# A helical minibinder against interleukin-27 subunit beta

A phenylalanine, flanked in its loop by nearby leucine and methionine side chains, marked the site on human interleukin-27 subunit beta that this 71-residue minibinder faced with two helices. All structures and binding outcomes here were computed predictions, and none was measured in an experiment.

Target sequence: RKGPPAALTLPRVQCRASRYPIAVDCSWTLPPAPNSTSPVSFIATYRLGMAARGHSWPCLQQTPTSTSCTITDVQLFSMAPYVLNVTAVHPWGSSSSFVPFITEHIIKPDPPEGVRLSPLAERQLQVQWEPPGSWPFPEIFSLKYWIRYKRQGAARFHRVGPIEATSFILRAVRPRARYYVQVAAQDLTDYGELSDWSLPATATMSLGK

Starting binder: MSRREWLEKFRRMQQQNIIDLEAYIADLKRRLREGAPNREELEAMLRRAQRYLKFHKIYLEKTIRQLDKLN

In silico complex, binder last:
């Protein structure tokens, strides 16, 4: 009829608030089980608090086979953690992962956009950028920024920050040198993570009269 | 949901969060005055709750300011 049950693997779940506070976006992978090629669907729910007896709500999936879901109407700065439950449903059984998180600790903005460089003087390089487009309310949920830069041929980046503006002047650059510059964003409260670094921008310090 | 609708919903949520958190803080202070066991844990929870309250108030103020700009 059917053989012995195959071993069930657990979903590996990650959650991020890259569009804080609109939503928490979660995604997962399911490691393959030996001898299993059957389709798998997922049930994603969450609750506020560690107690098993709290109310659960759906983490919104597009389809039952989606490997991602979204929590909306996020409770900010909650004294209780969220707990996401992702259950993988197989024909012969199910497996569940329970993932606690504090929304503010999983804030990770997308990188800043539109990084551009303007030499202003022999030793001064203006850096300008835009907030990440995915960050919906920068006027309420402020970001701060870090710049890293290095001269062509240098082994290490120099880092500058935090900067609350979207512009900064580097005042220790060398004349006639080429520089690589990247910018990253971070939630102003310091609970979250630094974004990935932006696409690099380059400039050669060749300003002269 | 429109930007105004979201901001109005968020404002109401922050107002309720502040009320709930102030009550929670008052309860923690009462338990500490009454000599509850686990004093260190309660004091840490109180510090965290007070810090969270500050952020809720900041976000409420900024949200109201943004709503005023839409009028």
């Amino acid at each position: 009829r059917k053989g012995p049950p195959a071993a069930l693997t657990l979903p590996r779940v990650q959650c991020r608030a890259s569009r804080y506070p609109i939503a928490v976006d979660c995604s997962w992978t399911l490691p393959p089980a030996p001898n299993s090629t059957s389709p798998v669907s997922f049930i994603a729910t969450y609750r506020l608090g560690m107690a098993a007896r709290g109310h659960s709500w759906p983490c919104l999936q597009q389809t039952p086979t989606s490997t991602s879901c979204t929590i909306t109407d996020v409770q900010l700065f909650s004294m209780a953690p969220y707990v996401l439950n992702v259950t993988a449903v197989h024909p012969w059984g199910s497996s569940s992962s329970f993932v606690p998180f504090i929304t503010e600790h999983i804030i990770k903005p997308d990188p800043p956009e539109g990084v551009r460089l303007s030499p202003l003087a022999e030793r001064q390089l203006q850096v300008q950028w835009e907030p990440p487009g995915s960050w919906p309310f920068p006027e309420i949920f402020s970001l701060k920024y870090w710049i890293r830069y290095k001269r062509q041929g240098a082994a290490r980046f120099h880092r500058v920050g935090p900067i609350e503006a979207t512009s900064f002047i580097l005042r220790a650059v060398r004349p006639r040198a080429r520089y690589y510059v990247q910018v990253a964003a971070q939630d102003l409260t310091d609970y979250g993570e630094l974004s990935d670094w932006s696409l690099p921008a380059t400039a050669t310090m060749s300003l002269g009269k | 949901m429109s930007r105004r609708e979201w901001l109005e919903k968020f404002r109401r949520m922050q107002q309720q969060n502040i009320i709930d958190l102030e009550a929670y803080i008052a309860d923690l202070k009462r338990r500490l005055r009454e000599g509850a066991p686990n004093r260190e844990e309660l004091e840490a929870m109180l510090r965290r709750a007070q810090r969270y309250l500050k952020f809720h108030k900041i976000y409420l103020e900024k949200t109201i300011r943004q709503l005023d700009k839409l009028n």

That phenylalanine was target Phe77. Each binder mutant was built on and compared with the best design so far, called the reference, which changed only where stated.

## Asn17→Leu and Tyr52→Ala

Binder Asn17, on the first helix, hydrogen-bonded to target Gln75, while Tyr52, on the second, covered target Phe77, Ser78 and Met79. Under these mutations, predicted binding was far worse. Leu17 only grazed target Leu76, and Ala52 made no lasting contact. Losing the hydrogen bond, the aromatic cover or both probably explained the drop.

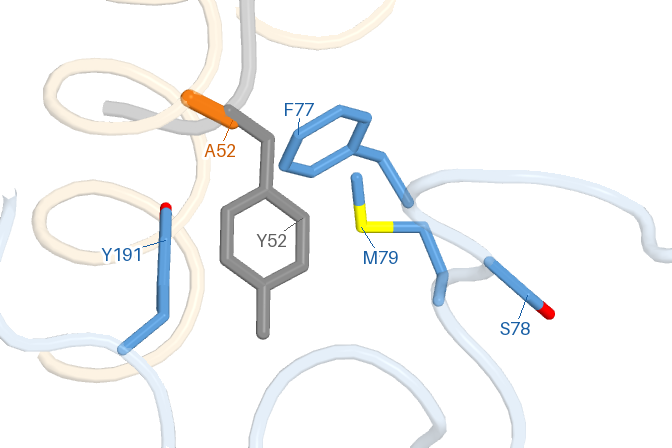
Tyr52→Ala by target Phe77, Ser78 and Met79, with the old side chain gray, the new one orange and target residues blue. Only one of the repeated predictions is pictured each time, with dashes for its possible hydrogen bonds; the text counts only contacts that most of the models share.

## Gln14→Phe, Met45→Gln and Tyr59→Phe

Gln14 and Met45 brushed target Leu76 and Met79, respectively, while Tyr59 lay against target Leu76, Phe77, Ile140 and Phe141. The computed verdict was slightly favorable, and this mutant became the reference. Phe14 bridged target Leu76 and Phe141, Phe59 kept all its partners but Leu76, and Gln45 stayed peripheral. Extra hydrophobic burial plausibly helped.

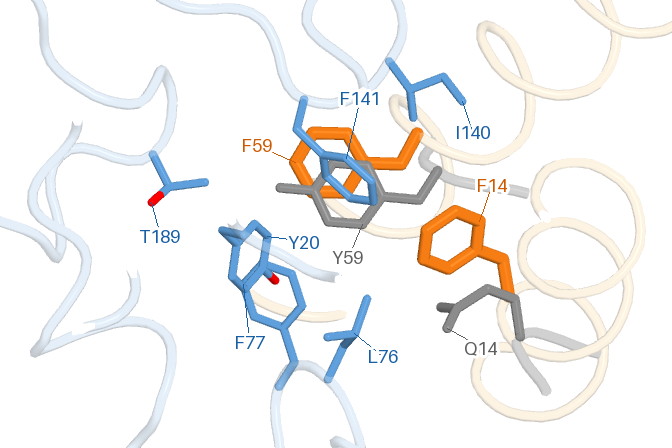
Tyr59→Phe and Gln14→Phe among target Leu76, Phe77, Ile140 and Phe141.

## Tyr52→Trp and Lys62→Ile

Tyr52 contacted target Phe77, Met79 and Tyr191, and Lys62 leaned on target Ile140 while hydrogen-bonding to Ser142. For modelled binding, the pair was strongly detrimental. Trp52 lost target Met79, and Ile62 could not form the hydrogen bond. Either loss may have mattered.

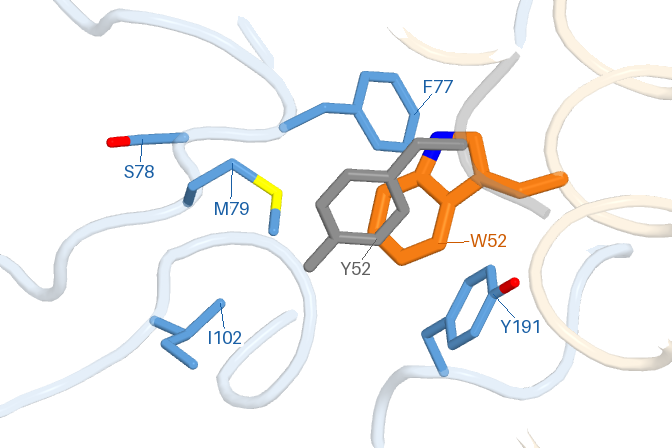
Tyr52→Trp beside target Phe77, Met79 and Tyr191.

## Gln45→Glu, Arg48→Lys and Phe59→Gln

Gln45 skimmed target Met79, Arg48 touched it and bonded to its backbone, and Phe59 met target Phe77, Ile140 and Phe141. Following these mutations, the complex showed impaired predicted binding. Glu45 remained marginal, Lys48 disengaged, and Gln59 traded packing for a hydrogen bond to the target Ile140 backbone. No single cause could be isolated.

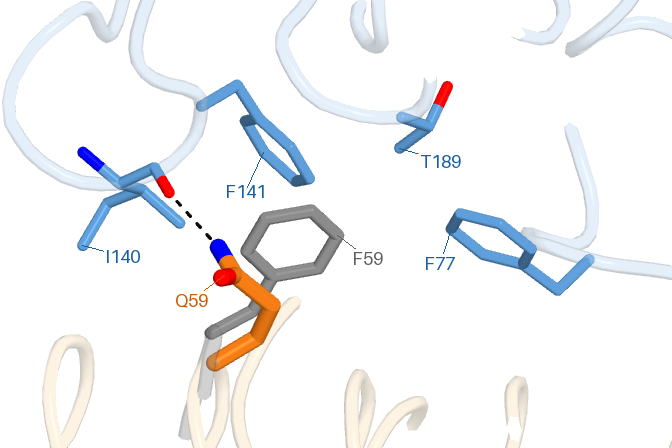
Phe59→Gln near target Phe77, Ile140 and Phe141.

## Arg48→Lys, Phe55→Leu and Phe59→Asn

Arg48 held target Met79, Phe55 spanned target Phe77, Thr189 and Tyr191, and Phe59 adjoined target Phe77, Ile140 and Phe141. These mutations were expected to leave binding about as it was. Lys48, Leu55 and Asn59 kept only packing against target Met79, Phe77 and Ile140, respectively. New contacts from binder Met13, Leu21 and Ala49 may have compensated.

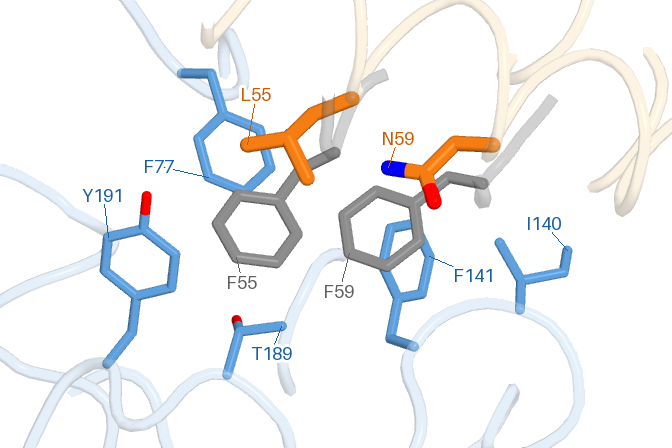
Phe59→Asn and Phe55→Leu near target Phe77, Ile140 and Tyr191.

## Gln45→Phe and Lys62→Tyr

Gln45 hardly reached target Met79, whereas Lys62 engaged target Ile140 and Ser142. This mutant was expected to bind about as tightly as the reference. Phe45 found no stable partner, and Tyr62 retained only Ile140, suggesting that the bond to target Ser142 was dispensable.

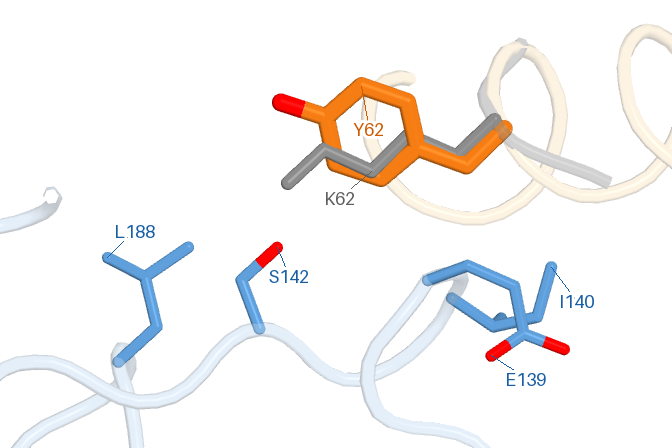
Lys62→Tyr beside target Ile140 and Ser142.

## Arg3→Tyr and Phe10→Met

Arg3 formed a salt bridge with target Glu139, and Phe10 nestled among target Pro21, Phe137, Ile140 and Phe141. Under these mutations, predicted binding was essentially unaffected. Met10 kept only Phe141, but Tyr3 touched target Phe137 and hydrogen-bonded to Glu139, perhaps offsetting the loss.

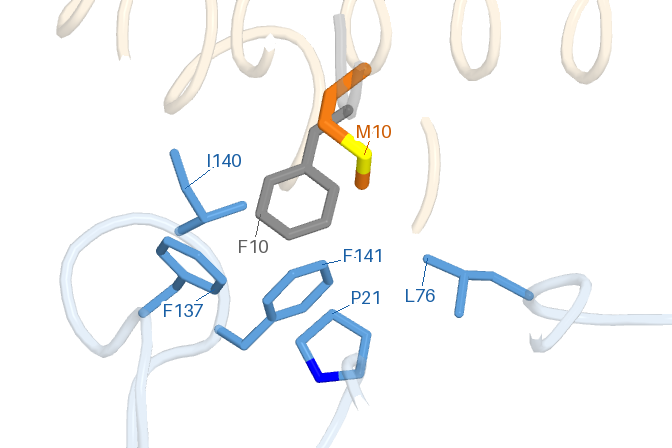
Phe10→Met among target Pro21, Phe137, Ile140 and Phe141.

## Tyr24→Arg, Arg48→Lys and Phe59→Lys

Tyr24 and Arg48 both contacted target Met79, and Phe59 rested on target Phe77, Ile140 and Phe141. The modelled verdict was neutral. Arg24 and Lys48 still touched Met79, and Lys59 lay along target Phe77 and Phe141. The long aliphatic stems of these charged residues probably supplied adequate packing.

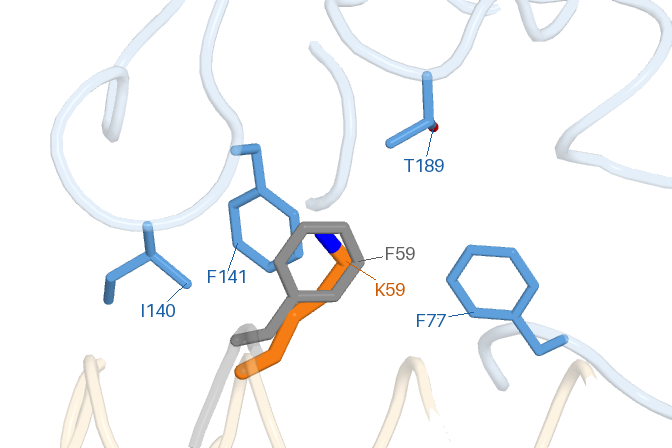
Phe59→Lys near target Phe77, Ile140 and Phe141.

## Phe55→Leu and Phe59→Tyr

Both rings touched target Phe77, with Phe55 extending to target Thr189 and Tyr191, and Phe59 to target Ile140 and Phe141. For predicted binding, the pair was neutral. The replacements preserved all those contacts, which likely explained the tolerance.

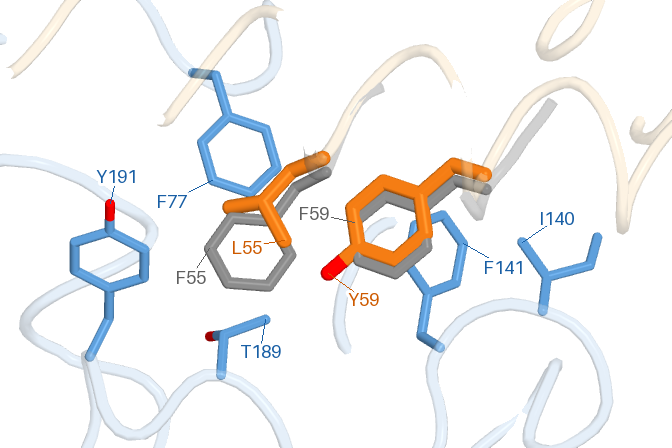
Phe59→Tyr and Phe55→Leu by target Phe77, Phe141 and Tyr191.

## His56→Asp and Ile58→Leu

His56 sat against target Phe77, while Ile58 had no consistent partner. Following these mutations, the complex showed improved computed binding, making this the reference. Asp56 stayed on Phe77, and Leu58 just reached target Leu188. The benefit may have been indirect, since binder Met13 gained target Gln75, binder Phe14 gained target Phe77, and binder Asn17 bonded to the target Leu76 backbone.

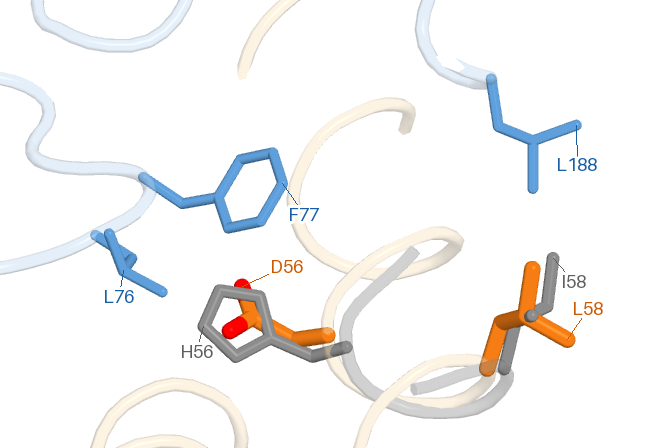
His56→Asp and Ile58→Leu with target Leu76, Phe77 and Leu188.

## Met13→Val and Phe14→Asp

Met13 lay across target Gln75 and Leu76, and Phe14 across target Leu76, Phe77 and Phe141. The mutations were expected to weaken binding. Val13 kept only Leu76, which Asp14 scarcely reached. A short, charged side chain probably suited this greasy patch poorly, though the smaller valine could have contributed.

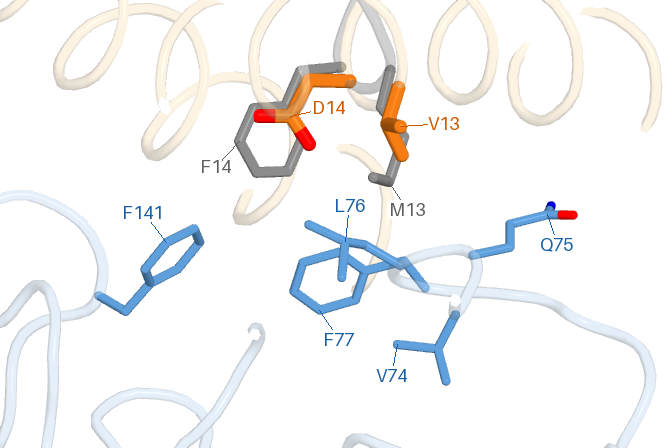
Met13→Val and Phe14→Asp by target Gln75, Leu76, Phe77 and Phe141.

## Trp6→Tyr, Phe14→Leu and Gln45→Met

Trp6 contacted target Ile22 and Phe137, Phe14 covered target Leu76, Phe77 and Phe141, and Gln45 grazed target Met79. This mutant was predicted to bind about as tightly as the reference. Tyr6 kept both partners and Met45 remained marginal. Leu14 merely brushed Leu76, so the contacts did not explain why it was tolerated.

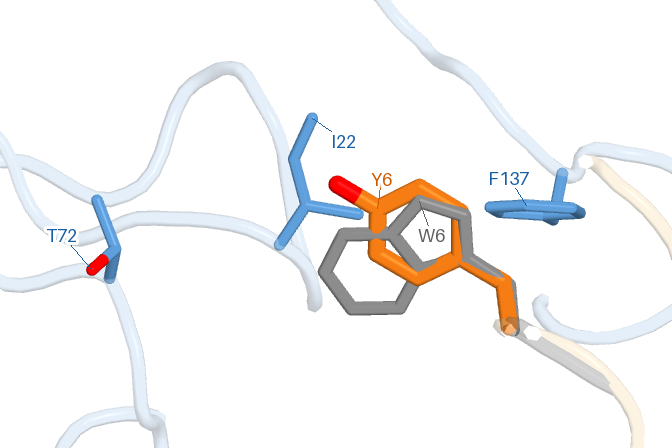
Trp6→Tyr beside target Ile22 and Phe137.

## Phe55→Pro and Thr63→Ile

Phe55 touched target Phe77 and Thr189, and Thr63 skimmed target Ile140. Under these mutations, modelled binding was largely unaffected. Pro55 kept Phe77, while Ile63 settled onto Ile140, possibly compensating. Proline usually strains helices, so this tolerance deserved caution.

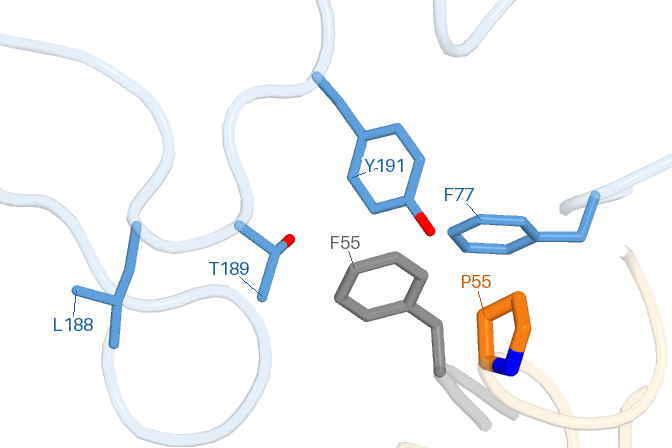
Phe55→Pro near target Phe77 and Thr189.

## Trp6→Tyr, Tyr24→Ile and Asp56→Glu

Trp6 met target Ile22 and Phe137, Tyr24 met target Met79, and Asp56 met target Phe77. The predicted verdict was neutral. Tyr6 and Glu56 kept their partners, apparently as conservative replacements, while Ile24 nearly lost Met79 at no evident cost.

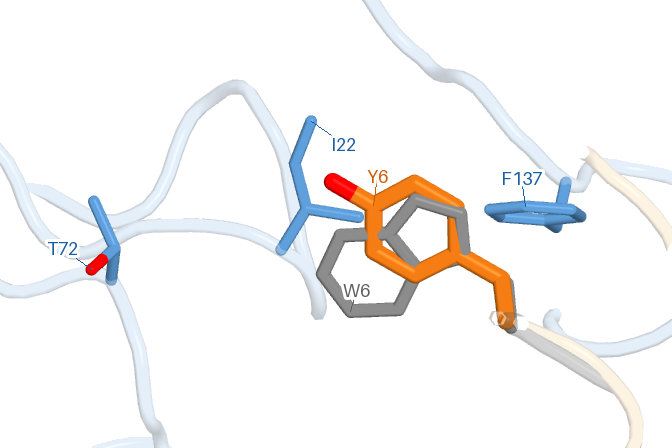
Trp6→Tyr with target Ile22, Thr72 and Phe137.

## Phe14→Val, Tyr24→Trp and Arg48→Met

Phe14 bridged target Leu76, Phe77 and Phe141, while Tyr24 and Arg48 held target Met79. For computed binding, the combination was severely detrimental. Trp24 stayed on Met79, but Val14 and Met48 both disengaged. Losing hydrophobic packing and a backbone hydrogen bond together was the likely cause.

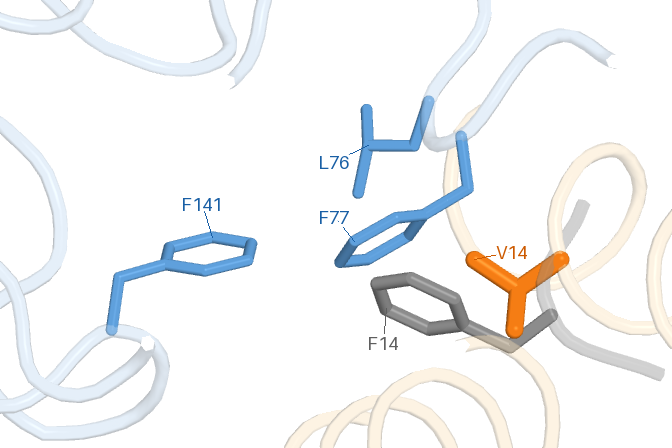
Phe14→Val facing target Leu76, Phe77 and Phe141.

## Leu21→His and Glu61→Lys

Binder Leu21 rested on target Met79, and Glu61 made no persistent target contact. Following these mutations, predicted binding improved, and the mutant became the reference. His21 lay against target Phe77 and hydrogen-bonded to its backbone, while Lys61 remained unengaged. A ring that could both pack and bond was the likelier contributor, although it was not tested alone.

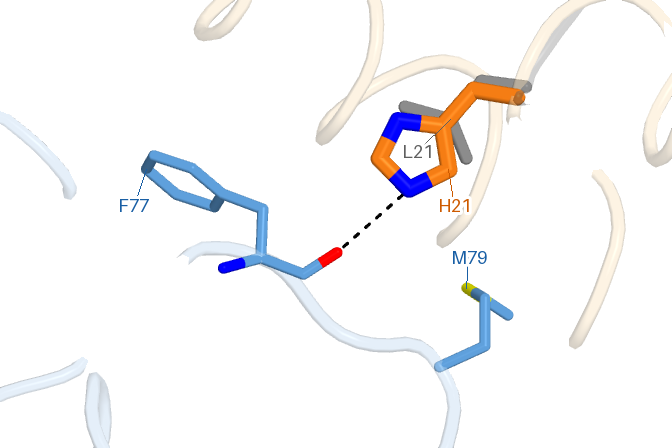
Leu21→His beside target Phe77 and Met79.

## Asn17→Tyr and Lys62→Trp

Asn17 hydrogen-bonded to target Gln75 and the Leu76 backbone, and Lys62 engaged target Ile140 and Ser142. The pair was expected to weaken binding greatly. Tyr17 kept the backbone bond but only packed against Gln75, and Trp62 lost Ser142. Because losing that serine bond had been tolerated earlier, suspicion fell on the missing Gln75 bond or the added bulk.

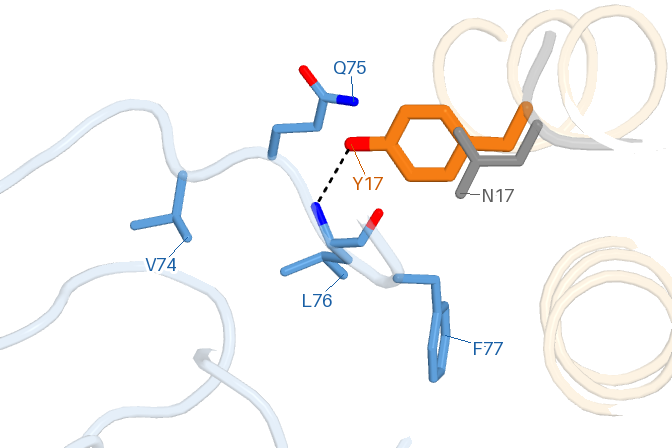
Asn17→Tyr by target Gln75 and Leu76.

## Trp6→Leu, Phe55→Gln and Asp56→Tyr

Trp6 touched target Ile22 and Phe137, Phe55 touched target Phe77 and Thr189, and Asp56 now only grazed Phe77. This mutant was expected to bind far more weakly than the reference. Leu6 lost Ile22 and Gln55 lost Thr189, although Tyr56 packed against target Leu76 and Phe77 and bonded to their backbones. Binder Phe10, Met13 and Phe14 also shed contacts, suggesting a disturbed fit along the first helix.

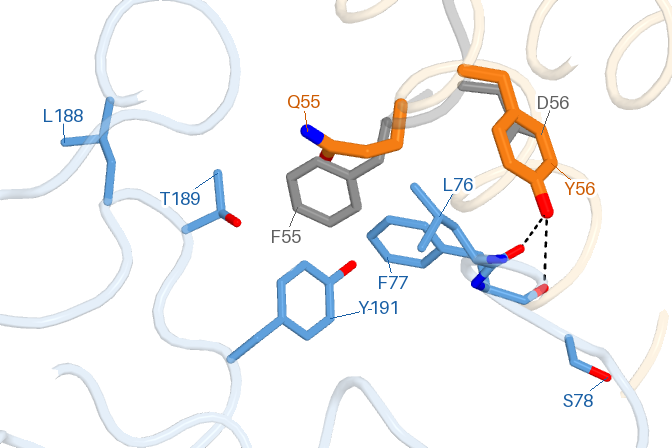
Phe55→Gln and Asp56→Tyr near target Leu76, Phe77 and Thr189.

## What the target wanted from a binder

The best design carried Gln14→Phe, Leu21→His, Met45→Gln, His56→Asp, Ile58→Leu, Tyr59→Phe and Glu61→Lys. It was predicted to bind far better than the start, with a confidently modelled interface.

Final binder: MSRREWLEKFRRMFQQNIIDHEAYIADLKRRLREGAPNREELEAQLRRAQRYLKFDKLFLKKTIRQLDKLN

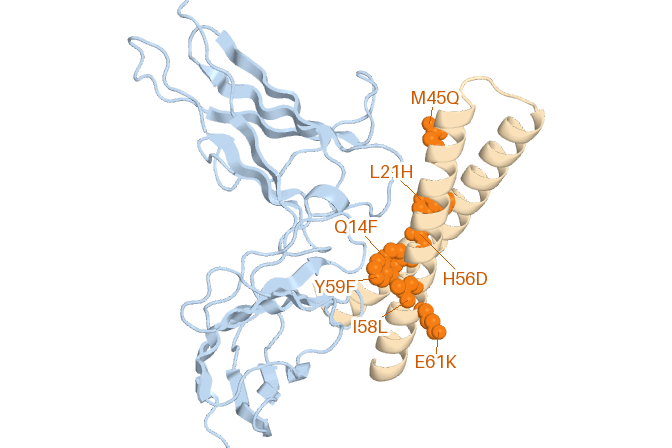
The final complex, with the target pale blue, the binder pale orange and side chains that differ from the start as orange spheres.

The predictions favored a binder that surrounded the target loop from Gln75 to Met79 with both packing and hydrogen bonds. That meant a sizeable hydrophobic residue at binder position 14 (phenylalanine, with leucine tolerated), a compact amide at 17, a hydrogen-bonding ring at 21 and tyrosine at 52. An aromatic residue at 6 and an acidic one at 56 also fared well, as did arginine at 48, where lysine sometimes sufficed. Binder positions 24, 55 and 59 accepted varied side chains despite touching the target.

The predictions disfavored combinations with aspartate or valine at 14, leucine or tyrosine at 17, alanine or tryptophan at 52, or isoleucine or tryptophan at 62. New contacts gained while existing packing was lost, as in the Tyr56 mutant, were no guarantee of progress. Since mutations always came in groups, each of these preferences remained an inference.